# A minibinder against an ABC transporter substrate-binding protein

The starting design was a 65-residue, three-helix minibinder modelled against an ABC transporter substrate-binding protein from Algiphilus sp. All structures and binding effects described here were computed, and none was measured.

Target sequence: MMAKTSLPSRRLLLGAVLGLWLVYATPSVSAPSPSAPADGAAAAPDDNAVAATQVVESFQAALIRAAAEAQCAARVAPLSAAVAELFDIPGIARQVLRRQWGTLDPSARRRFAAALQELTVLGFATRFTARAAVFSPAEVQRRQGDRILVNSALQRPDDAPVRFSYLLAARNDGWAIQNVVVAGVSELSLRSAQYGDLVEREGFDALMGRMNEEIKETRALCE

Starting design: NEEDEEKAEMMERMTKFFEVEYKLMKKFYGPEKAEAFKDAFNEMMEFLENIPFEEFKKFYSLFFF

Binder helix 1 laid Phe17, Val20, Leu24 and Phe28 along a highly charged helical stretch of the target, from Gly209 to Leu221. Helix 2 met target Leu13 and Trp21. Helix 3 reached target Arg156 and Asp159, and the binder's terminal Phe65 made backbone hydrogen bonds with target Arg127, Thr129 and Ala130.

## Helices 2 and 3

M44F/E54K was predicted to be beneficial and became the working design. Binder Phe44 rested against target Leu13, as methionine had, while position 54 had no stable target contact before or after. The hydrogen bonding of binder Phe65 to target Thr129 was partly lost. A rigid aromatic ring may cover the leucine better, but neither change was tested alone.

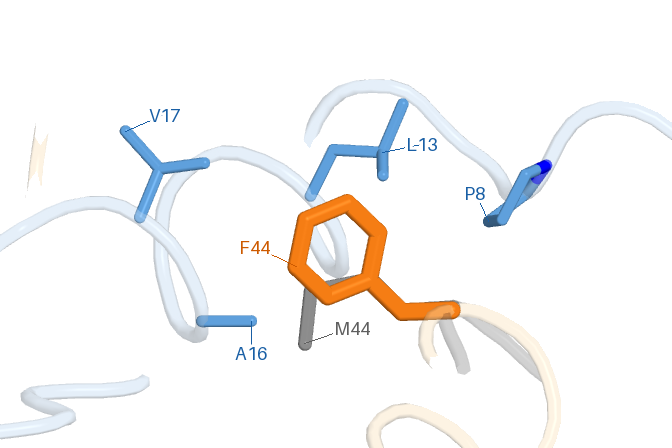
M44F beside target Leu13 and Val17, with the old side chain in gray, the new one in orange and target residues in blue. These views use one predicted model apiece and draw its polar contacts as dashes; some don't hold up in repeat predictions, and the text doesn't count them.

## Helix 1 and the binder's tail

The calculation strongly disfavored E21Y/L24N/F28Y/F63L. Binder Tyr21 gained contacts with target Trp21 and Glu214 but gave up the salt bridge to target Arg210. Binder Asn24 only grazed target Arg210, Glu213 and Glu214, where leucine had fitted closely. Binder Tyr28 reached target Leu198, and binder Leu63 moved from target Val17 to Leu18 and Trp21. The losses at positions 21 and 24 plausibly outweighed any gains.

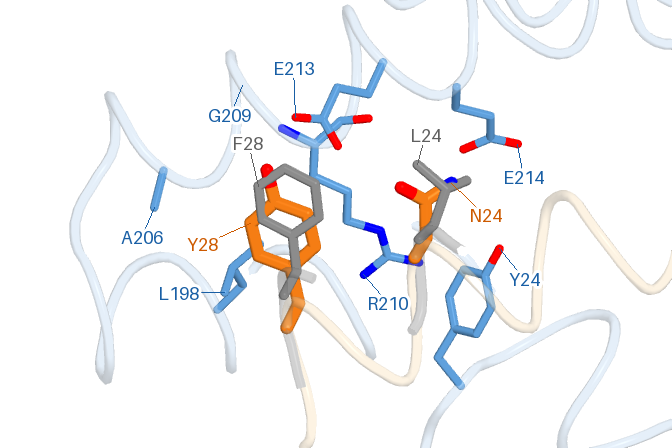
F28Y and L24N near target Leu198, Arg210, Glu213 and Glu214.

F28Y alone gave a better predicted binder and was carried forward. The ring stayed against target Arg210 and also met Leu198. The residue gained hydrogen bonds to target Glu213, to the backbone of target Gly209 and Arg210, and, through its own backbone, to target Arg201. Tyrosine probably suited this polar surface by adding a hydroxyl while keeping the ring. A useful change had thus been hidden within the preceding variant.

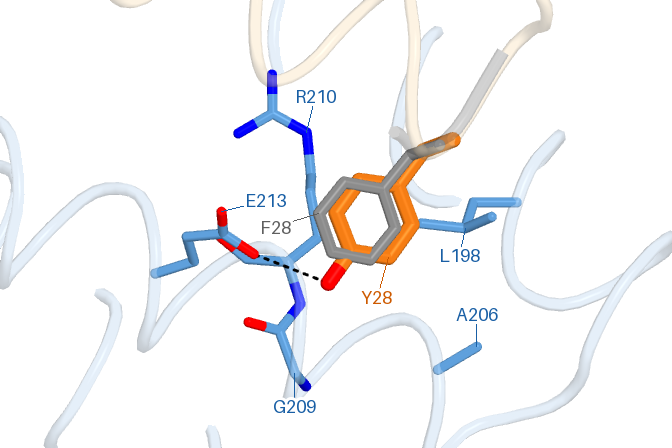
F28Y among target Leu198, Gly209, Arg210 and Glu213.

K16R/Y29D/S61Y/F65P was superior by the score, and all four changes entered the working design. Binder Asp29 formed salt bridges with target Arg201 and Arg210, replacing tyrosine's contacts with target Arg201 and Gln194. Binder Tyr61 traded serine's hydrogen bond to target Arg156 for packing against Arg156 and Asp159. Binder Pro65 lay against target Phe128 and Phe164, keeping the backbone bonds to Thr129 and Ala130 but not Arg127. Binder Arg16, like lysine, hardly reached target Leu221.

Elsewhere, binder Lys33 gained a salt bridge to target Asp197, while binder Tyr28 lost its bonds to the target backbone. Better charge pairing may have helped, although no single change could be credited.

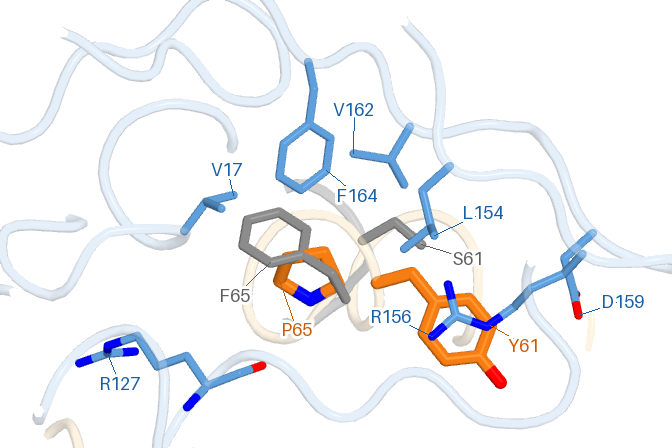
F65P and S61Y with target Arg127, Arg156, Asp159 and Phe164.

Y28D/F44L was a far poorer predicted binder. Binder Asp28 paired with target Arg210 and bonded to Gln194, but lacked tyrosine's contacts with target Gly209 and Glu213. Binder Leu44 left target Leu13 and merely brushed Leu18. The binder shifted, and its Glu21 and Asp29 lost their salt bridges to target Arg210, perhaps because another carboxylate now competed for that arginine.

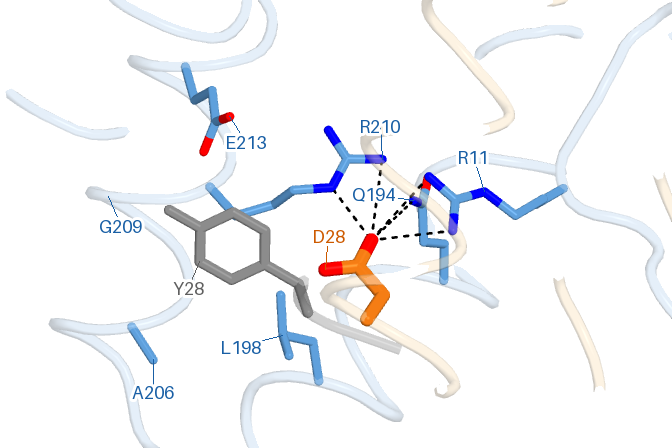
Y28D near target Gln194, Arg210 and Glu213.

R13T/R16V/F44L/P65D was predicted to be highly deleterious. The variant could not be placed reliably on the target, so its contacts were unknown. It replaced binder Arg13, which had bonded to the backbone of target Thr126, and removed the ring lying on target Leu13. It also put a charge where proline had met target Phe128 and Phe164, a likely mismatch.

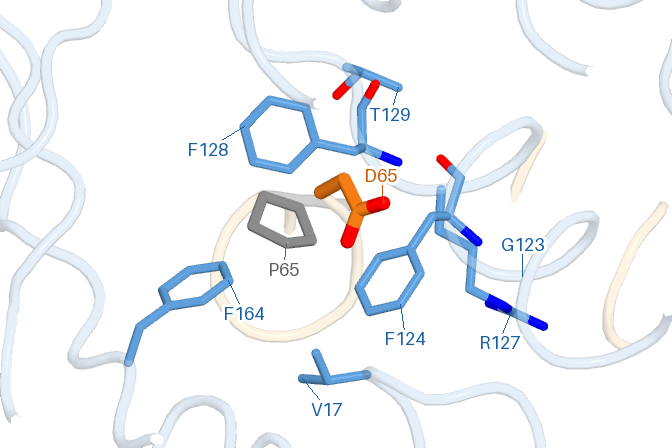
P65D, overlaid on the earlier design's pose, near target Phe128, Thr129 and Phe164.

## Around the target's Leu13, Val17 and Trp21

F44V/E46F/F63H/F64L was inferior by the score. Binder Val44 no longer reached target Leu13, and binder His63 only skimmed target Trp21, whereas phenylalanine had covered both Val17 and Trp21. Binder Leu64 preserved the contact with target Arg127, and binder Phe46 found no lasting partner. Salt bridges from binder Asp29 to target Arg210 and from binder Lys33 to target Asp197 also disappeared. Reduced cover of the hydrophobic patch may have contributed.

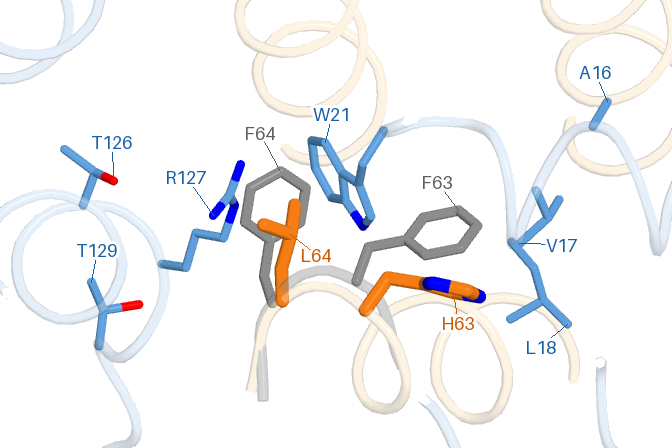
F63H and F64L with target Val17, Trp21 and Arg127.

F63M was predicted to be neutral and was not adopted. Methionine kept the contact with target Trp21 but lost Val17, suggesting that an aromatic ring was not essential here.

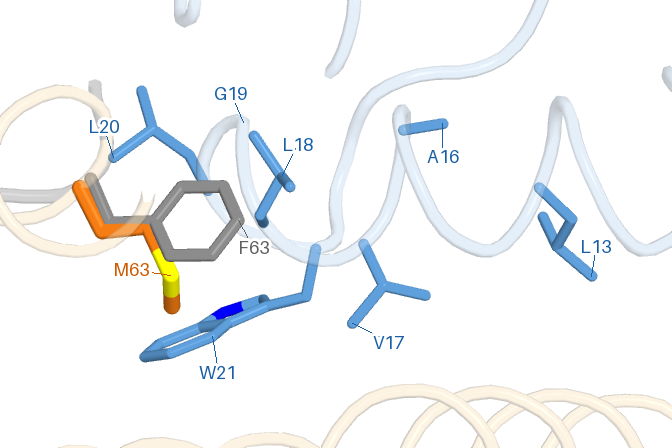
F63M beside target Val17 and Trp21.

The calculation neither favored nor disfavored F63W, so the binder kept Phe63. The larger ring lay against target Gly19, Leu20 and Trp21 instead of Val17 and Trp21. The patch apparently accepted several large hydrophobic shapes.

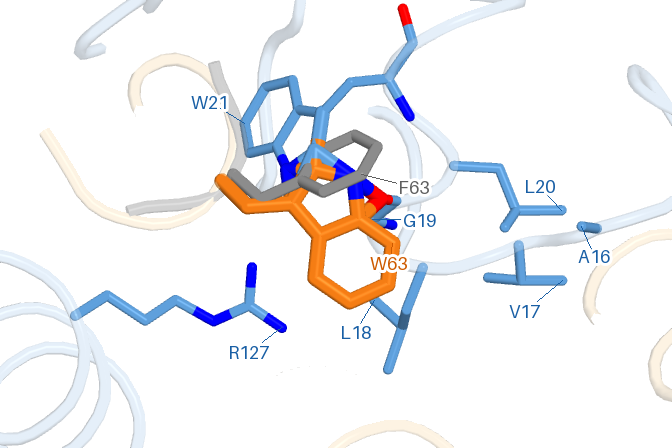
F63W with target Val17, Gly19, Leu20 and Trp21.

A36M was level with the working design by the score and was not kept. Neither side chain engaged the target consistently. A backbone hydrogen bond appeared from binder Phe63 to target Arg127, without evident benefit.

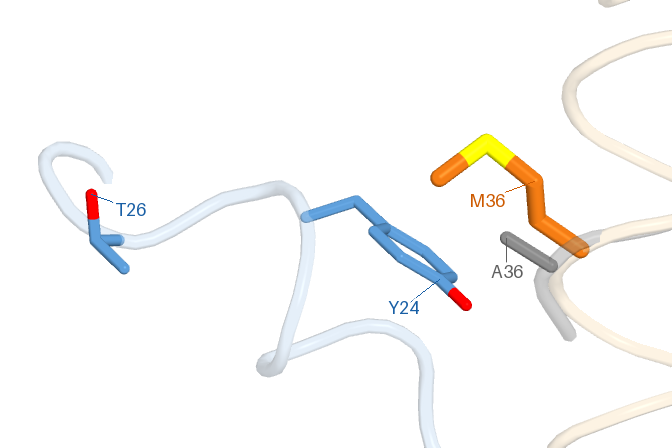
A36M with target Tyr24 and Thr26.

## Helix 1 along the target's Arg210 to Leu221

F17E/F18E/F47L/F63H was strongly disfavored by the calculation, which produced no dependable binding arrangement. Binder Phe17 had rested on target Thr126, Arg127 and Leu221, and binder Phe63 on target Val17 and Trp21, so both sites lost a hydrophobic partner. Binder Phe18 and Phe47 had made no regular target contact and may instead have supported the binder's own fold.

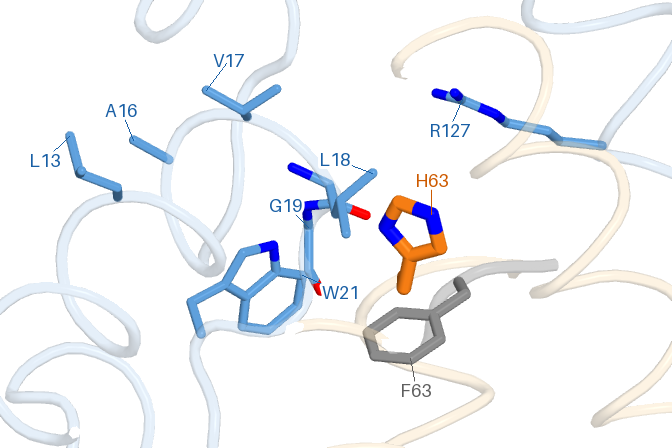
F63H near target Val17, Trp21 and Arg127.

L24N/F37D/E46M/F63L gave a much poorer predicted binder. Asparagine again failed to reproduce the packing of binder Leu24, only brushing target Glu214 and Glu217. Binder Asp37 brought a charge near target Leu12, binder Leu63 moved to target Leu20, and binder Met46 had no stable contact. As the binder changed position, its Glu21 lost target Gln194 and Arg210, and its Tyr28 lost the bond to target Arg201.

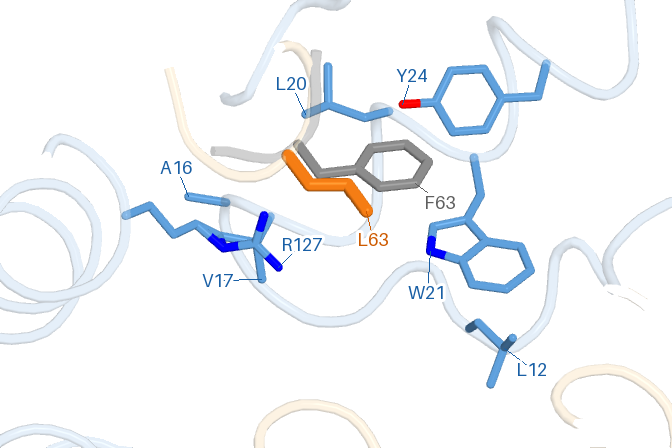
F63L among target Val17, Leu20, Trp21 and Arg127.

By the score, L24H/Y28F was far inferior. Binder His24 bonded to target Glu217 but lost the packing against Glu213, while binder Phe28 lacked the hydroxyl for bonding to that same Glu213. The binder moved, separating its Glu21 from target Gln194 and Arg210. Reversing a beneficial change probably hurt, which left histidine's share uncertain.

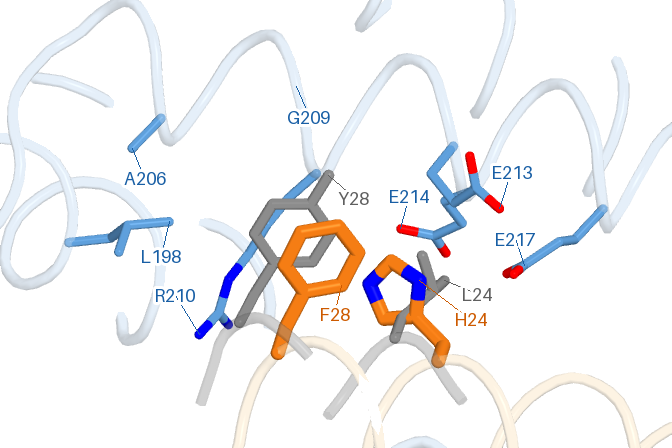
Y28F and L24H with target Arg210, Glu213, Glu214 and Glu217.

L24V was predicted to be neutral, and leucine stayed in the working design. Valine retained the packing against target Arg210, Glu213 and Glu214, while polar contacts elsewhere were both gained and lost. Charged side chains have nonpolar stems, which may explain why a compact aliphatic residue suited this site.

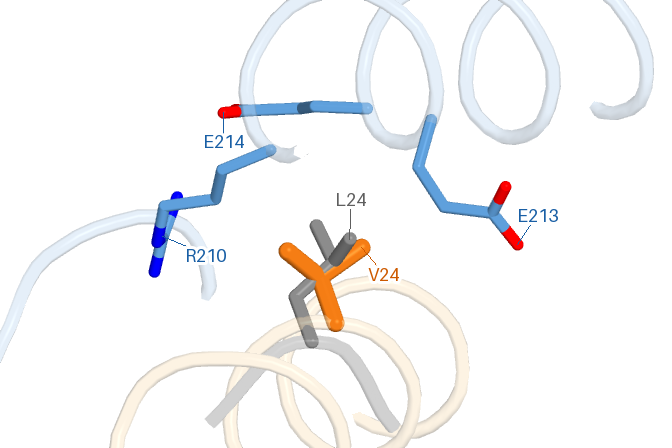
L24V against target Arg210, Glu213 and Glu214.

L24Y/E46M was predicted to be severely deleterious. Of leucine's partners, binder Tyr24 kept only target Arg210, and binder Met46 lost only a marginal contact with target Met2. The binder was displaced, and its Glu21 again parted from target Gln194 and Arg210. The bulky ring seemed the likelier cause, although it was not tested alone.

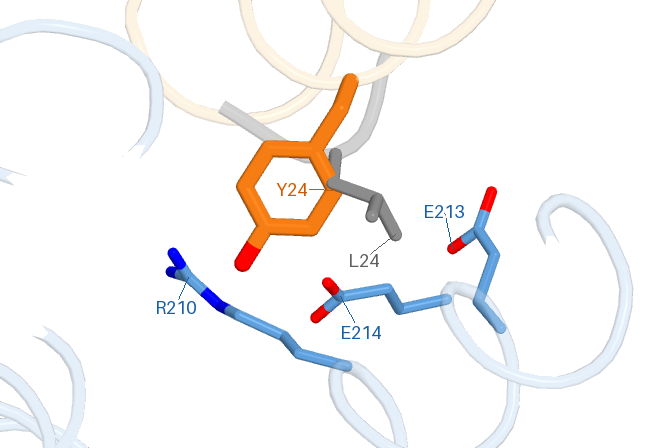
L24Y beside target Arg210, Glu213 and Glu214.

R13K/F18V/L24F/K54M was a poorer predicted binder. Binder Phe24 exchanged target Arg210 for Glu217, and binder Glu21 lost its salt bridge to that arginine. Binder Lys13 did not maintain the hydrogen bond to the backbone of target Thr126. Binder Val18 gained contact with target Trp21, while position 54 remained peripheral. The losses along helix 1 offered a plausible explanation.

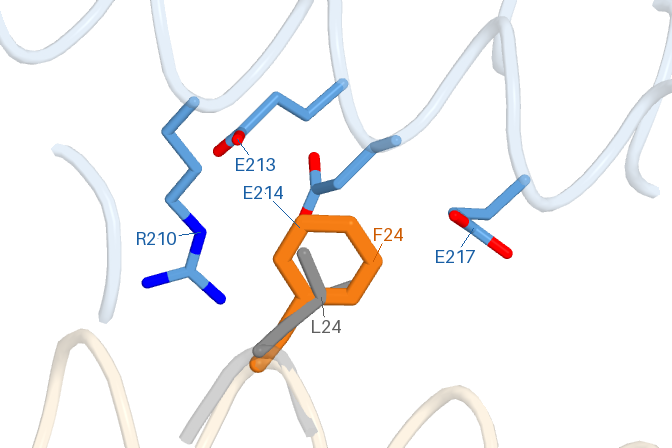
L24F with target Arg210, Glu213, Glu214 and Glu217.

## The whole interface

The best design overall carried K16R/F28Y/Y29D/M44F/E54K/S61Y/F65P. It was a far better predicted binder than the start, with a confidently modelled interface.

Final design: NEEDEEKAEMMERMTRFFEVEYKLMKKYDGPEKAEAFKDAFNEFMEFLENIPFKEFKKFYYLFFP

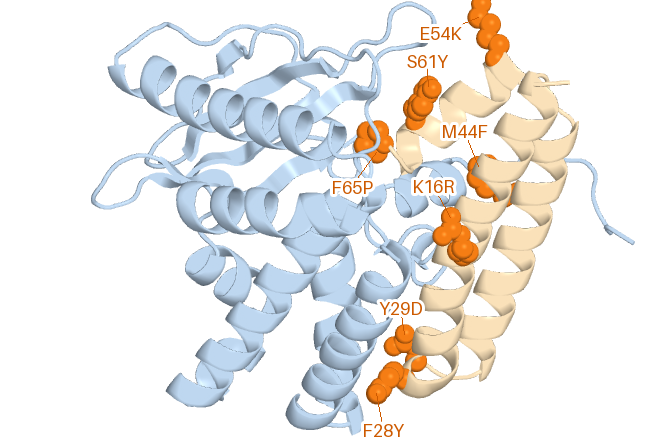
The final complex, with the target in pale blue, the binder in pale orange and side chains that differ from the start as orange spheres.

Along the target's charged helix, the predictions favored tyrosine at binder position 28, the only gain isolated by a single change, and leucine or valine at 24. Favored designs kept binder Arg13 and Phe17 near target Thr126. The best also matched charges, with binder Glu21 and Asp29 facing target arginines and binder Lys23, Lys27, Lys33 and Lys57 facing carboxylates.

On the hydrophobic patch, the predictions favored phenylalanine at binder position 44 and accepted phenylalanine, methionine or tryptophan at 63. Binder Tyr61 and Pro65 fitted the target's loops as part of a beneficial group. The changes to avoid, judged only from combined variants, were polar or aromatic residues at binder position 24, smaller aliphatic residues at 44, histidine at 63, and acids in place of the rings at 17, 28 and 65.